# A nanobody against a HicB-like antitoxin domain

The target is a HicB-like antitoxin domain-containing protein from Bacillota, and the sequence shown may be only one domain of it.

Target sequence: MKTLSDYMKMNYRMEIVEDAEEGGFVVSFPELSGCLTCGDTKEKAIVNAIDAKRAWFEAALEAGMEINIPGAPSKDI

Starting nanobody (VHH): EVQLVESGGGLVQAGDSLRLSCTASGRTYRIFLMAWFRQAPGKEREFVSVIERSDGSTDYADSVRGRFSISADSAKNTVYLQMNSLKPEDTAVYYCAVSNYVGSENSRRRSIYYHWGQGTQVTVSS

Backbone model:
């Protein structure tokens, strides 16, 4: 069984996109459905993304939900 | 994944009250923020109010502060927006939205909300 620490060490793909409408940057993890955040700079957005990923895993683990391994075929849940 | 169902919109007179509700179903365990946005004709969707599930913290757009009140029933995955002292400028489609964002800094930004309801119309005549 994998722990929060185990998942936080895995290499999930990160996408960073400028937010033309609201400014700043939006960061998402496409392999983790609904895991996204933003920040005024790329650096801030990436720091916020680490917190968002941690919160995402914590919620999934507490609920007993399956978490995709990076690069494996995924089930969107 | 997540389904959001809004209700409570309608046509009212200036000064009246309305209460909107939004119920989330499906994979709700990732919902940390539940928020209301609104979009008036010809305008961009704008932030109205948000509540954080973990501690019940709330925030409001300046234009509605003191008139609108957001609350939540966590057991039912439902958020409410009590709208008092309604004005014609409150006329808009009101959208429920959800996010897994943790923190207050960006809770007003549309871009952090990953799922949105279909909206409910509120019309306030003078």
């Amino acid at each position: 069984m994998k722990t929060l620490s185990d998942y936080m060490k895995m290499n999930y793909r990160m996408e960073i996109v400028e937010d033309a409408e609201e400014g700043g940057f939006v960061v998402s993890f496409p392999e983790l459905s609904g895991c996204l955040t933003c920040g005024d700079t790329k650096e801030k957005a990436i720091v916020n993304a680490i917190d968002a990923k941690r919160a995402w895993f914590e919620a999934a683990l507490e609920a007993g939900m399956e978490i995709n391994i990076p690069g494996a075929p995924s089930k969107d849940i | 994944e997540v389904q959001l169902v809004e209700s409570g919109g309608g046509l009212v007179q200036a000064g009246d009250s309305l209460r909107l509700s939004c119920t989330a179903s499906g994979r709700t365990y990732r919902i940390f923020l539940m928020a209301w946005f609104r979009q008036a004709p010809g305008k961009e969707r704008e932030f109205v109010s948000v509540i954080e599930r973990s501690d019940g913290s709330t925030d409001y757009a300046d234009s509605v502060r003191g008139r609108f009140s957001i609350s939540a029933d966590s057991a039912k995955n439902t958020v409410y927006l009590q709208m008092n002292s309604l004005k014609p400028e409150d006329t808009a489609v009101y959208y429920c939205a959800v996010s897994n964002y943790v923190g207050s800094e960006n809770s007003r930004r549309r871009s952090i909300y990953y799922h949105w309801g279909q909206g409910t119309q509120v019309t306030v005549s003078s």

Residues are numbered sequentially along each chain, not by an antibody scheme. Every structure and effect described here is a prediction, and none rests on a binding measurement.

The site on the target includes an acidic patch formed by D19, E21, E22 and D40, a strand running from L36 to G39 with the loop residues S33 and G34 just before it, and a largely nonpolar helical face bearing A55, W56, A59, A60 and A63, with M65 beyond. The nanobody's CDR3 covers the acidic patch and the strand, while its CDR1 lies against the helix. All mutations are in the nanobody. Each mutant is made from and compared with the working design, the best one so far, which is initially the starting nanobody.

## CDR3 at the acidic patch

The first mutant combines N106->Y with R109->M and is predicted to bind worse. In the working design, N106 rests on the target's C38 and hydrogen-bonds to its backbone. R109 forms salt bridges with target D19 and D40, hydrogen-bonds to the G23 backbone and lies against E22 and C38. The mutant cannot be placed reliably on the target, so its own contacts are unknown. Lost charge and added bulk are both plausible causes.

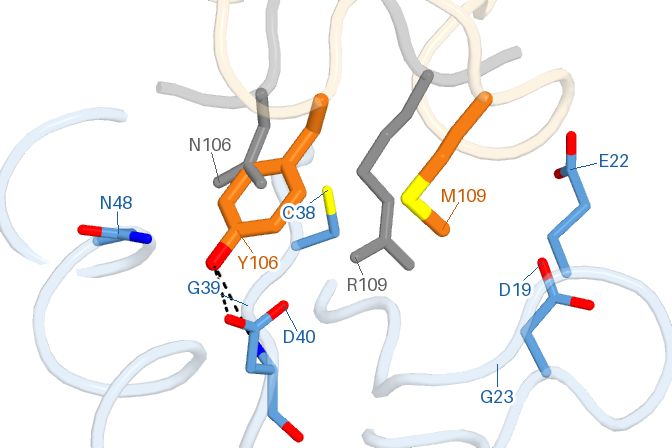
N106->Y and R109->M near target D19, E22, C38 and D40, with old side chains in gray, new ones in orange and target residues in blue. Dashes in these pictures mark polar contacts in a single prediction; the discussion ignores those that don't recur across predictions.

With S111->A alone, computed binding goes down. The serine hydrogen-bonds to target D19 and E22, and its backbone also bonds to E22. Alanine has no hydroxyl to offer a carboxylate, and no dependable binding geometry emerges. The hydroxyl may help to seat the loop in this particular design.

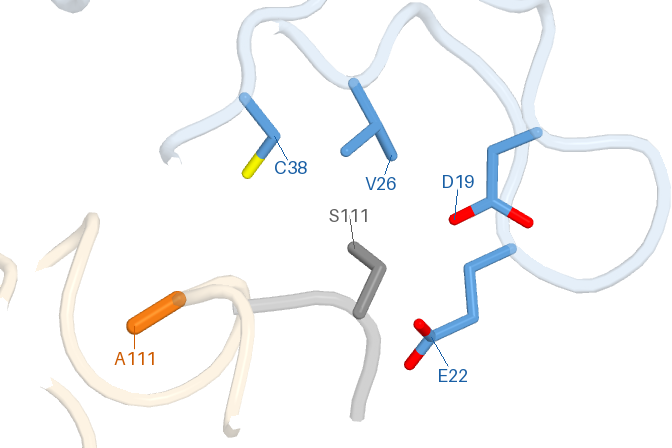
S111->A beside target D19 and E22, with the mutant laid onto the earlier design's pose.

R109->M by itself is also predicted to be harmful. Methionine retains a long, flexible chain but lacks the guanidinium group that pairs with target D19 and D40, and the complex again becomes uncertain. Shape alone is apparently not enough here, and this mutation could account for the first mutant's loss without any contribution from position 106.

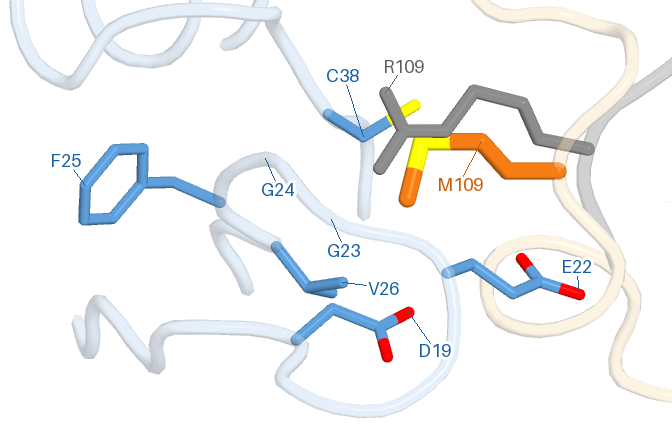
R109->M among target D19, E22, G23 and C38.

The mutant carrying R109->Y and S111->V is expected to be a weaker binder. Both original side chains engage target D19. Tyrosine cannot form a salt bridge and valine has no side-chain hydrogen-bond donor, so the acidic patch probably loses its partners. The mutant has no well-defined position, and the two effects cannot be separated.

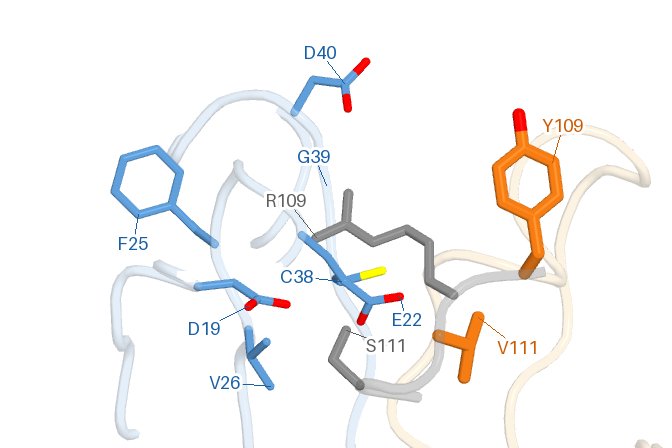
R109->Y and S111->V near target D19, E22, C38 and D40, laid onto the earlier design's pose.

## The rim of the site and its polar contacts

R27->Q together with E105->T leaves computed binding about where it was, and neither is kept. The binder's R27 only grazes target M65, and E105 sits near the like charge of target D40. Neither replacement makes a lasting contact. Removing the apparent repulsion brings no net gain in this pair, which suggests that it costs little.

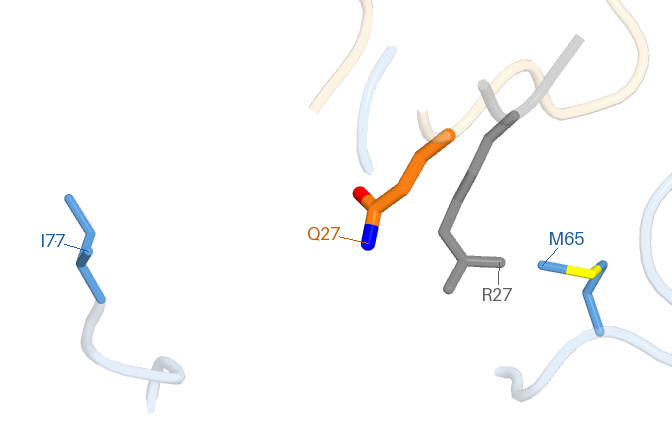
R27->Q, shown with target M65 and I77.

R109->D is predicted to bind worse. It puts a short, negative side chain where arginine reached target D19 and D40, and no trustworthy arrangement of the complex is found. Repulsion may add to the damage, but the loss with neutral methionine suggests that giving up the arginine is sufficient.

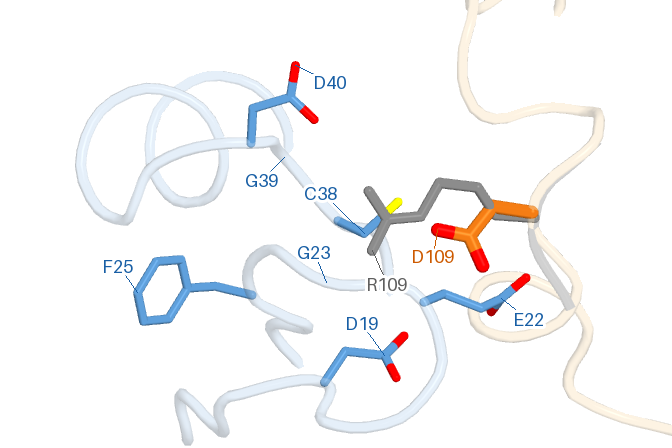
R109->D near target D19, E22 and D40, laid onto the earlier design's pose.

R30->W is predicted to be harmless but no improvement, so the working design stays the same. The arginine lies against target W56 and hydrogen-bonds to the backbone of target S33. Tryptophan keeps the W56 contact and gives up the bond. Elsewhere, the binder's Y114 gains a contact with target L36, while its Y29 loses touch with target A59. Position 30 thus seems able to do without a charge.

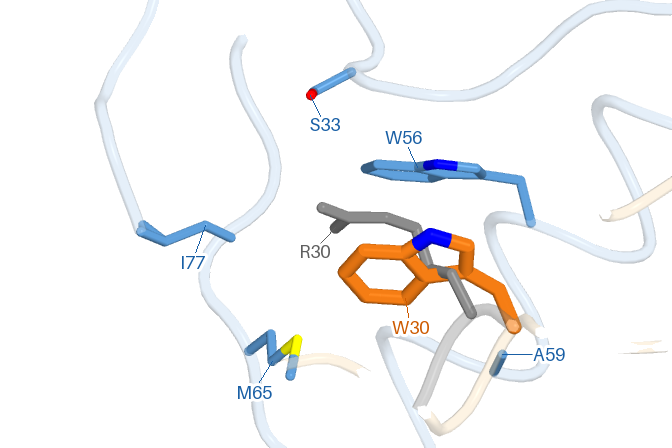
R30->W beside target S33, W56 and A59.

Computed binding goes down for the pair N100->T and S111->N. The original N100 hydrogen-bonds to the backbone of target G34, and S111 to target D19 and E22. Both replacements are still polar, yet the mutant settles into no clear binding mode. Threonine's branch or asparagine's greater size may fit poorly, though the pair does not reveal which.

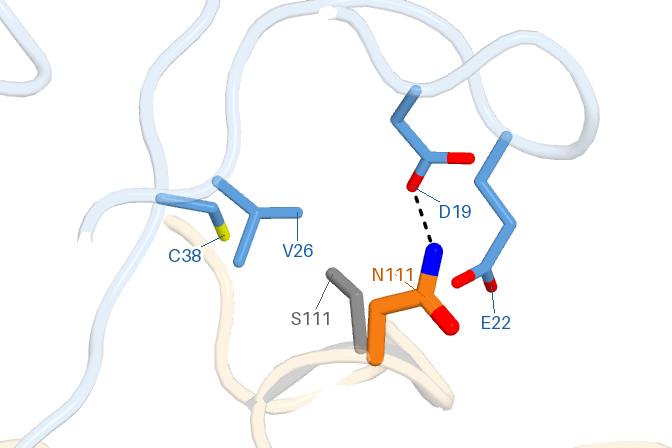
S111->N beside target D19, E22 and V26.

## The helical face and the neighbouring strand

Y29->Q with E105->L is expected to give a weaker binder. The tyrosine ring covers target A59, A60, A63 and M65, a surface of small or nonpolar side chains that suits a broad, flat partner. Glutamine is narrower and more polar, and the mutant's placement is uncertain. Since E105 only sits near target D40 and was replaceable in an earlier pair, the lost ring is the likelier cause, although leucine is not tested alone.

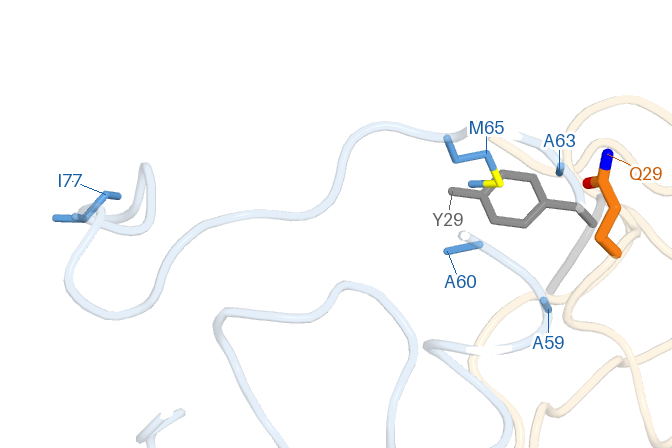
Y29->Q over target A59, A60, A63 and M65.

The combination of Y29->R and Y113->L is likewise predicted to be harmful. Arginine brings a charge to the nonpolar patch that Y29 covered, while leucine replaces a tyrosine that just brushes target L36. No reliable complex results. The contacts point more toward position 29, but Y113 could also support the shape of CDR3.

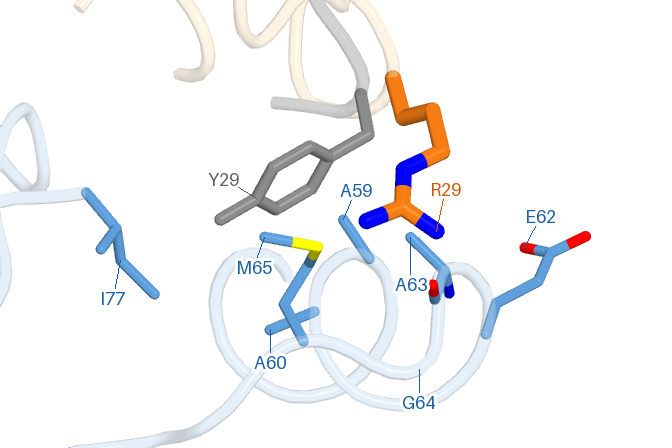
Y29->R near target A59, A60, A63 and M65, laid onto the earlier design's pose.

For N100->S with E105->D, computed binding is essentially unchanged, and the pair is not carried forward. Serine preserves the asparagine's hydrogen bond to the backbone of target G34, so a smaller polar residue can fill that role. The shorter D105 no longer sits steadily near target D40 and finds no other partner.

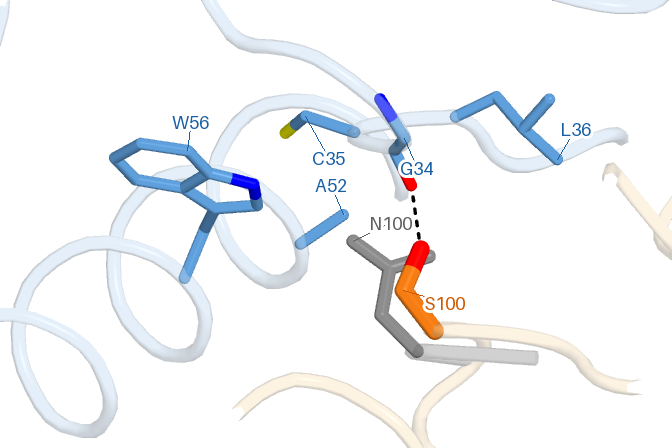
N100->S near target G34, C35 and L36.

The mutant with Y101->M and R110->D is predicted to bind worse. Y101 rests on target T37. R110 forms salt bridges with target E21 and E22, and also holds E22 through packing and a backbone hydrogen bond. Aspartate would face these glutamates with a like charge, a plausible reason why the mutant cannot be positioned with confidence. The loss of the ring at 101 may contribute.

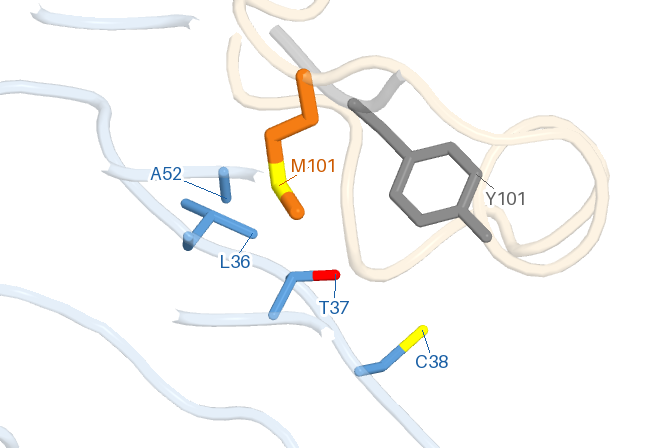
Y101->M beside target L36, T37 and C38.

Y29->T paired with E105->K lowers computed binding. Lysine might in principle attract target D40, but the complex is too poorly defined to show this. Threonine is much too small to span the surface from target A59 to M65 as tyrosine does. Every mutant lacking Y29 has fared worse, which implicates the ring even though each carries another mutation.

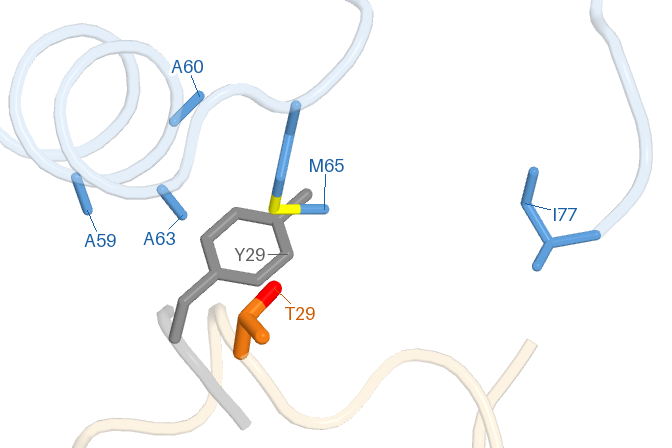
Y29->T over target A59, A60, A63 and M65.

## CDR2 and the glutamates of the acidic loop

S54->R, in CDR2, is predicted to be helpful, and this mutant becomes the working design. Neither the serine nor the arginine touches the target consistently. The contact gained is elsewhere, between the binder's Y114 and target L36, and it also appeared with R30->W without benefit. The contacts therefore do not explain the improvement. Long-range attraction to an acidic target is one possibility.

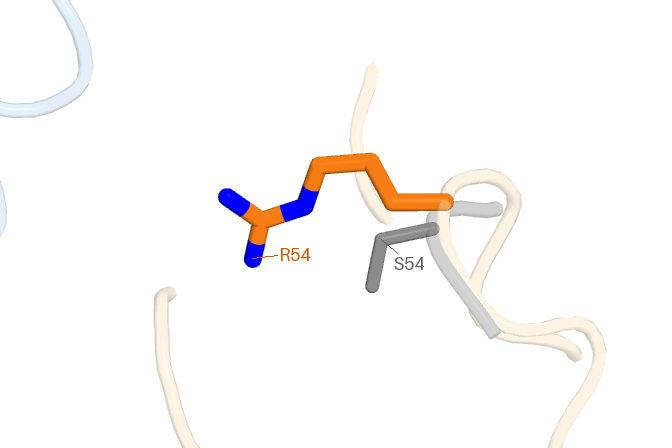
S54->R, with no target residue close enough to be drawn.

On this background, R109->H with R110->S is expected to be a far weaker binder. R109 still pairs with target D19 and D40 in the working design, and R110 pairs with target E21 while holding E22. Histidine is shorter and mostly uncharged at neutral pH, and serine is small and neutral. The mutant has no credible placement, probably because the acidic patch loses both arginines at once.

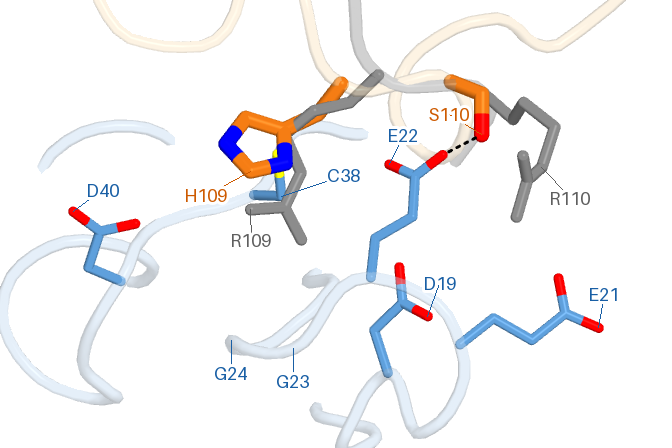
R109->H and R110->S near target D19, E21, E22 and D40.

Computed binding also drops sharply with R110->E alone. A salt bridge to target E21 gives way to a carboxylate that would sit beside both E21 and E22, and the binding geometry is again unresolved. This isolates position 110 and agrees with the earlier aspartate mutant: a negative charge appears badly suited to this loop.

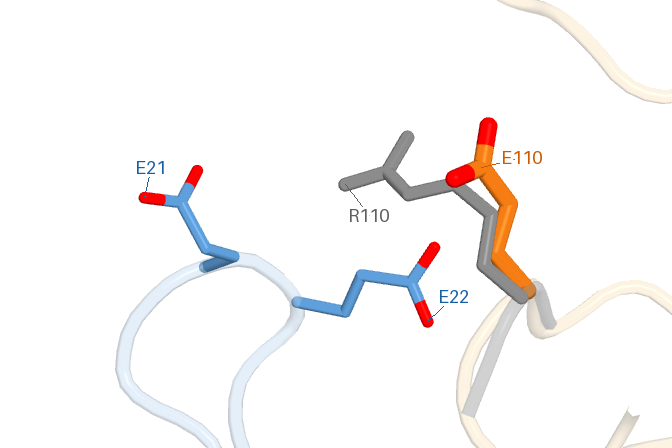
R110->E beside target E21 and E22.

## Around W56, C38 and D19

R30->L together with N100->S is predicted to bind far better, and both enter the working design. Leucine keeps the contact with target W56 and drops the hydrogen bond to S33, while serine maintains the bond to the backbone of target G34. The binder's Y114 loses its contact with target L36. A compact nonpolar side chain may fit against W56 better than arginine or the bulkier tryptophan. However, the contacts hardly account for so large a gain. N100->S was part of a neutral pair on a different background, and neither mutation can be credited alone.

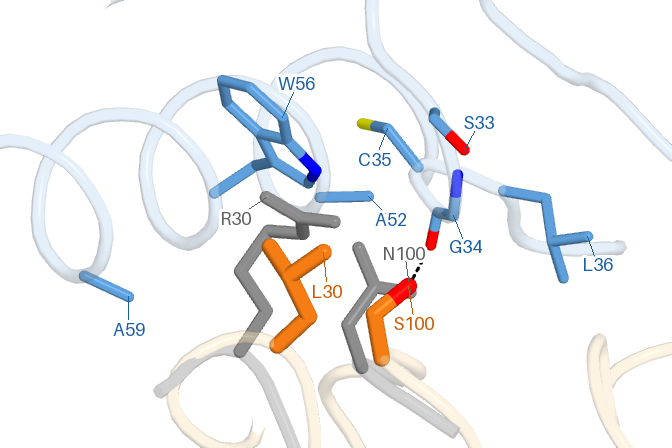
R30->L and N100->S near target S33, G34 and W56.

With V102->D and N106->V, the mutant is expected to be a weaker binder. V102 only skims target D51, A52 and A55, whereas the aspartate settles against A55. N106, which by now simply rests on target C38, gives way to a valine with no persistent contact. The binder's Y101 picks up C38, but its S111 loses a hydrogen bond to target E22. A carboxylate on a nonpolar surface near target D51 may be costly, as may the rearrangement around C38.

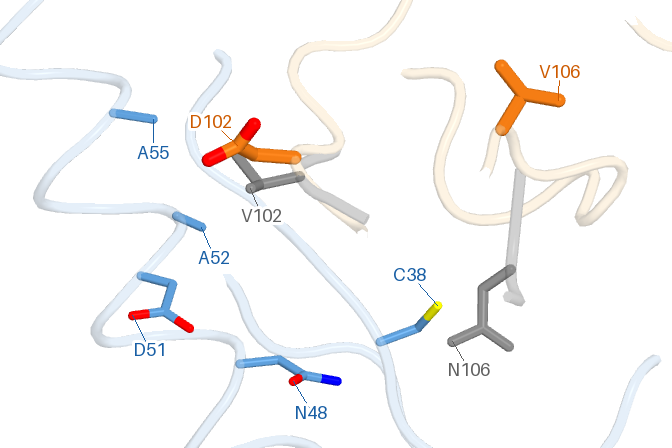
V102->D and N106->V near target C38, D51, A52 and A55.

Computed binding goes up with S107->I and S111->A, and both are carried forward. Position 107 has no stable target contact as either serine or isoleucine. A111 retains the backbone hydrogen bond to target E22 but loses the side-chain bonds to D19 and E22, so the contacts offer no explanation for the gain. S111->A alone was predicted to be harmful in the starting design. Its effect may depend on context, with I107 or the earlier mutations making the hydroxyl dispensable.

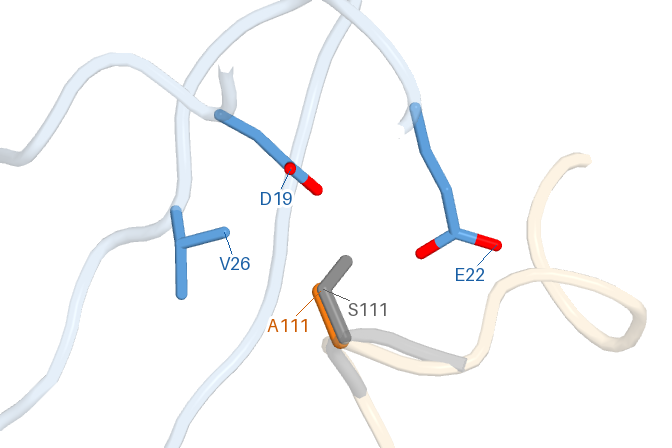
S111->A beside target D19, E22 and V26.

## The resulting design and what the target favors

The best design overall carries R30->L, S54->R, N100->S, S107->I and S111->A. It is predicted to bind far better than the starting nanobody, although confidence in its modelled interface is only moderate.

Final nanobody: EVQLVESGGGLVQAGDSLRLSCTASGRTYLIFLMAWFRQAPGKEREFVSVIERRDGSTDYADSVRGRFSISADSAKNTVYLQMNSLKPEDTAVYYCAVSSYVGSENIRRRAIYYHWGQGTQVTVSS

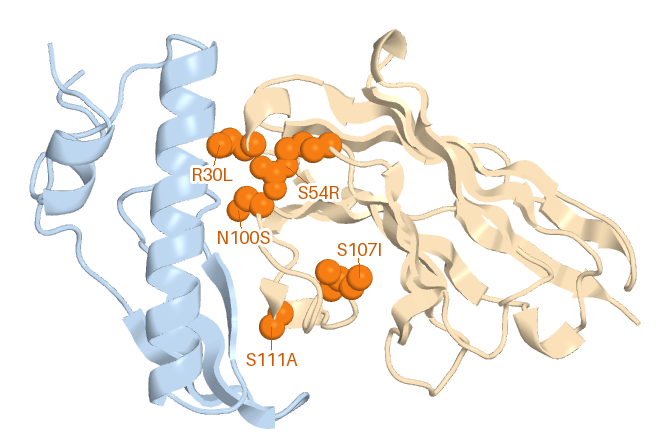
The whole final complex, with the target in pale blue, the binder in pale orange and side chains that differ from the start as orange spheres.

At the acidic patch, the predictions favor arginine at binder positions 109 and 110. In the final model R109 pairs with target D19 and bonds to the G23 backbone, while R110 pairs with target E21 and holds E22. Position 111 bonds to E22 through its backbone and appears best kept small, as serine or, in the right context, alanine.

On the helix, the predictions favor nonpolar cover: the ring of binder Y29 over target A59, A60, A63 and M65, and leucine at position 30 against target W56. Along the strand, they favor a small hydrogen-bonding residue such as serine at position 100, facing target G34. Binder F32 on the helix, Y101, N106 and I112 on target T37 and C38, and Y114 on target G34 complete the interface, though none is tested alone. R54 and I107 belong to the favored design without any steady target contact.

The predictions argue against replacing R109 with a neutral or acidic residue, putting a negative charge at position 110, and probably against giving up the ring at position 29. They show no benefit from the changes tried at E105, despite its closeness to target D40.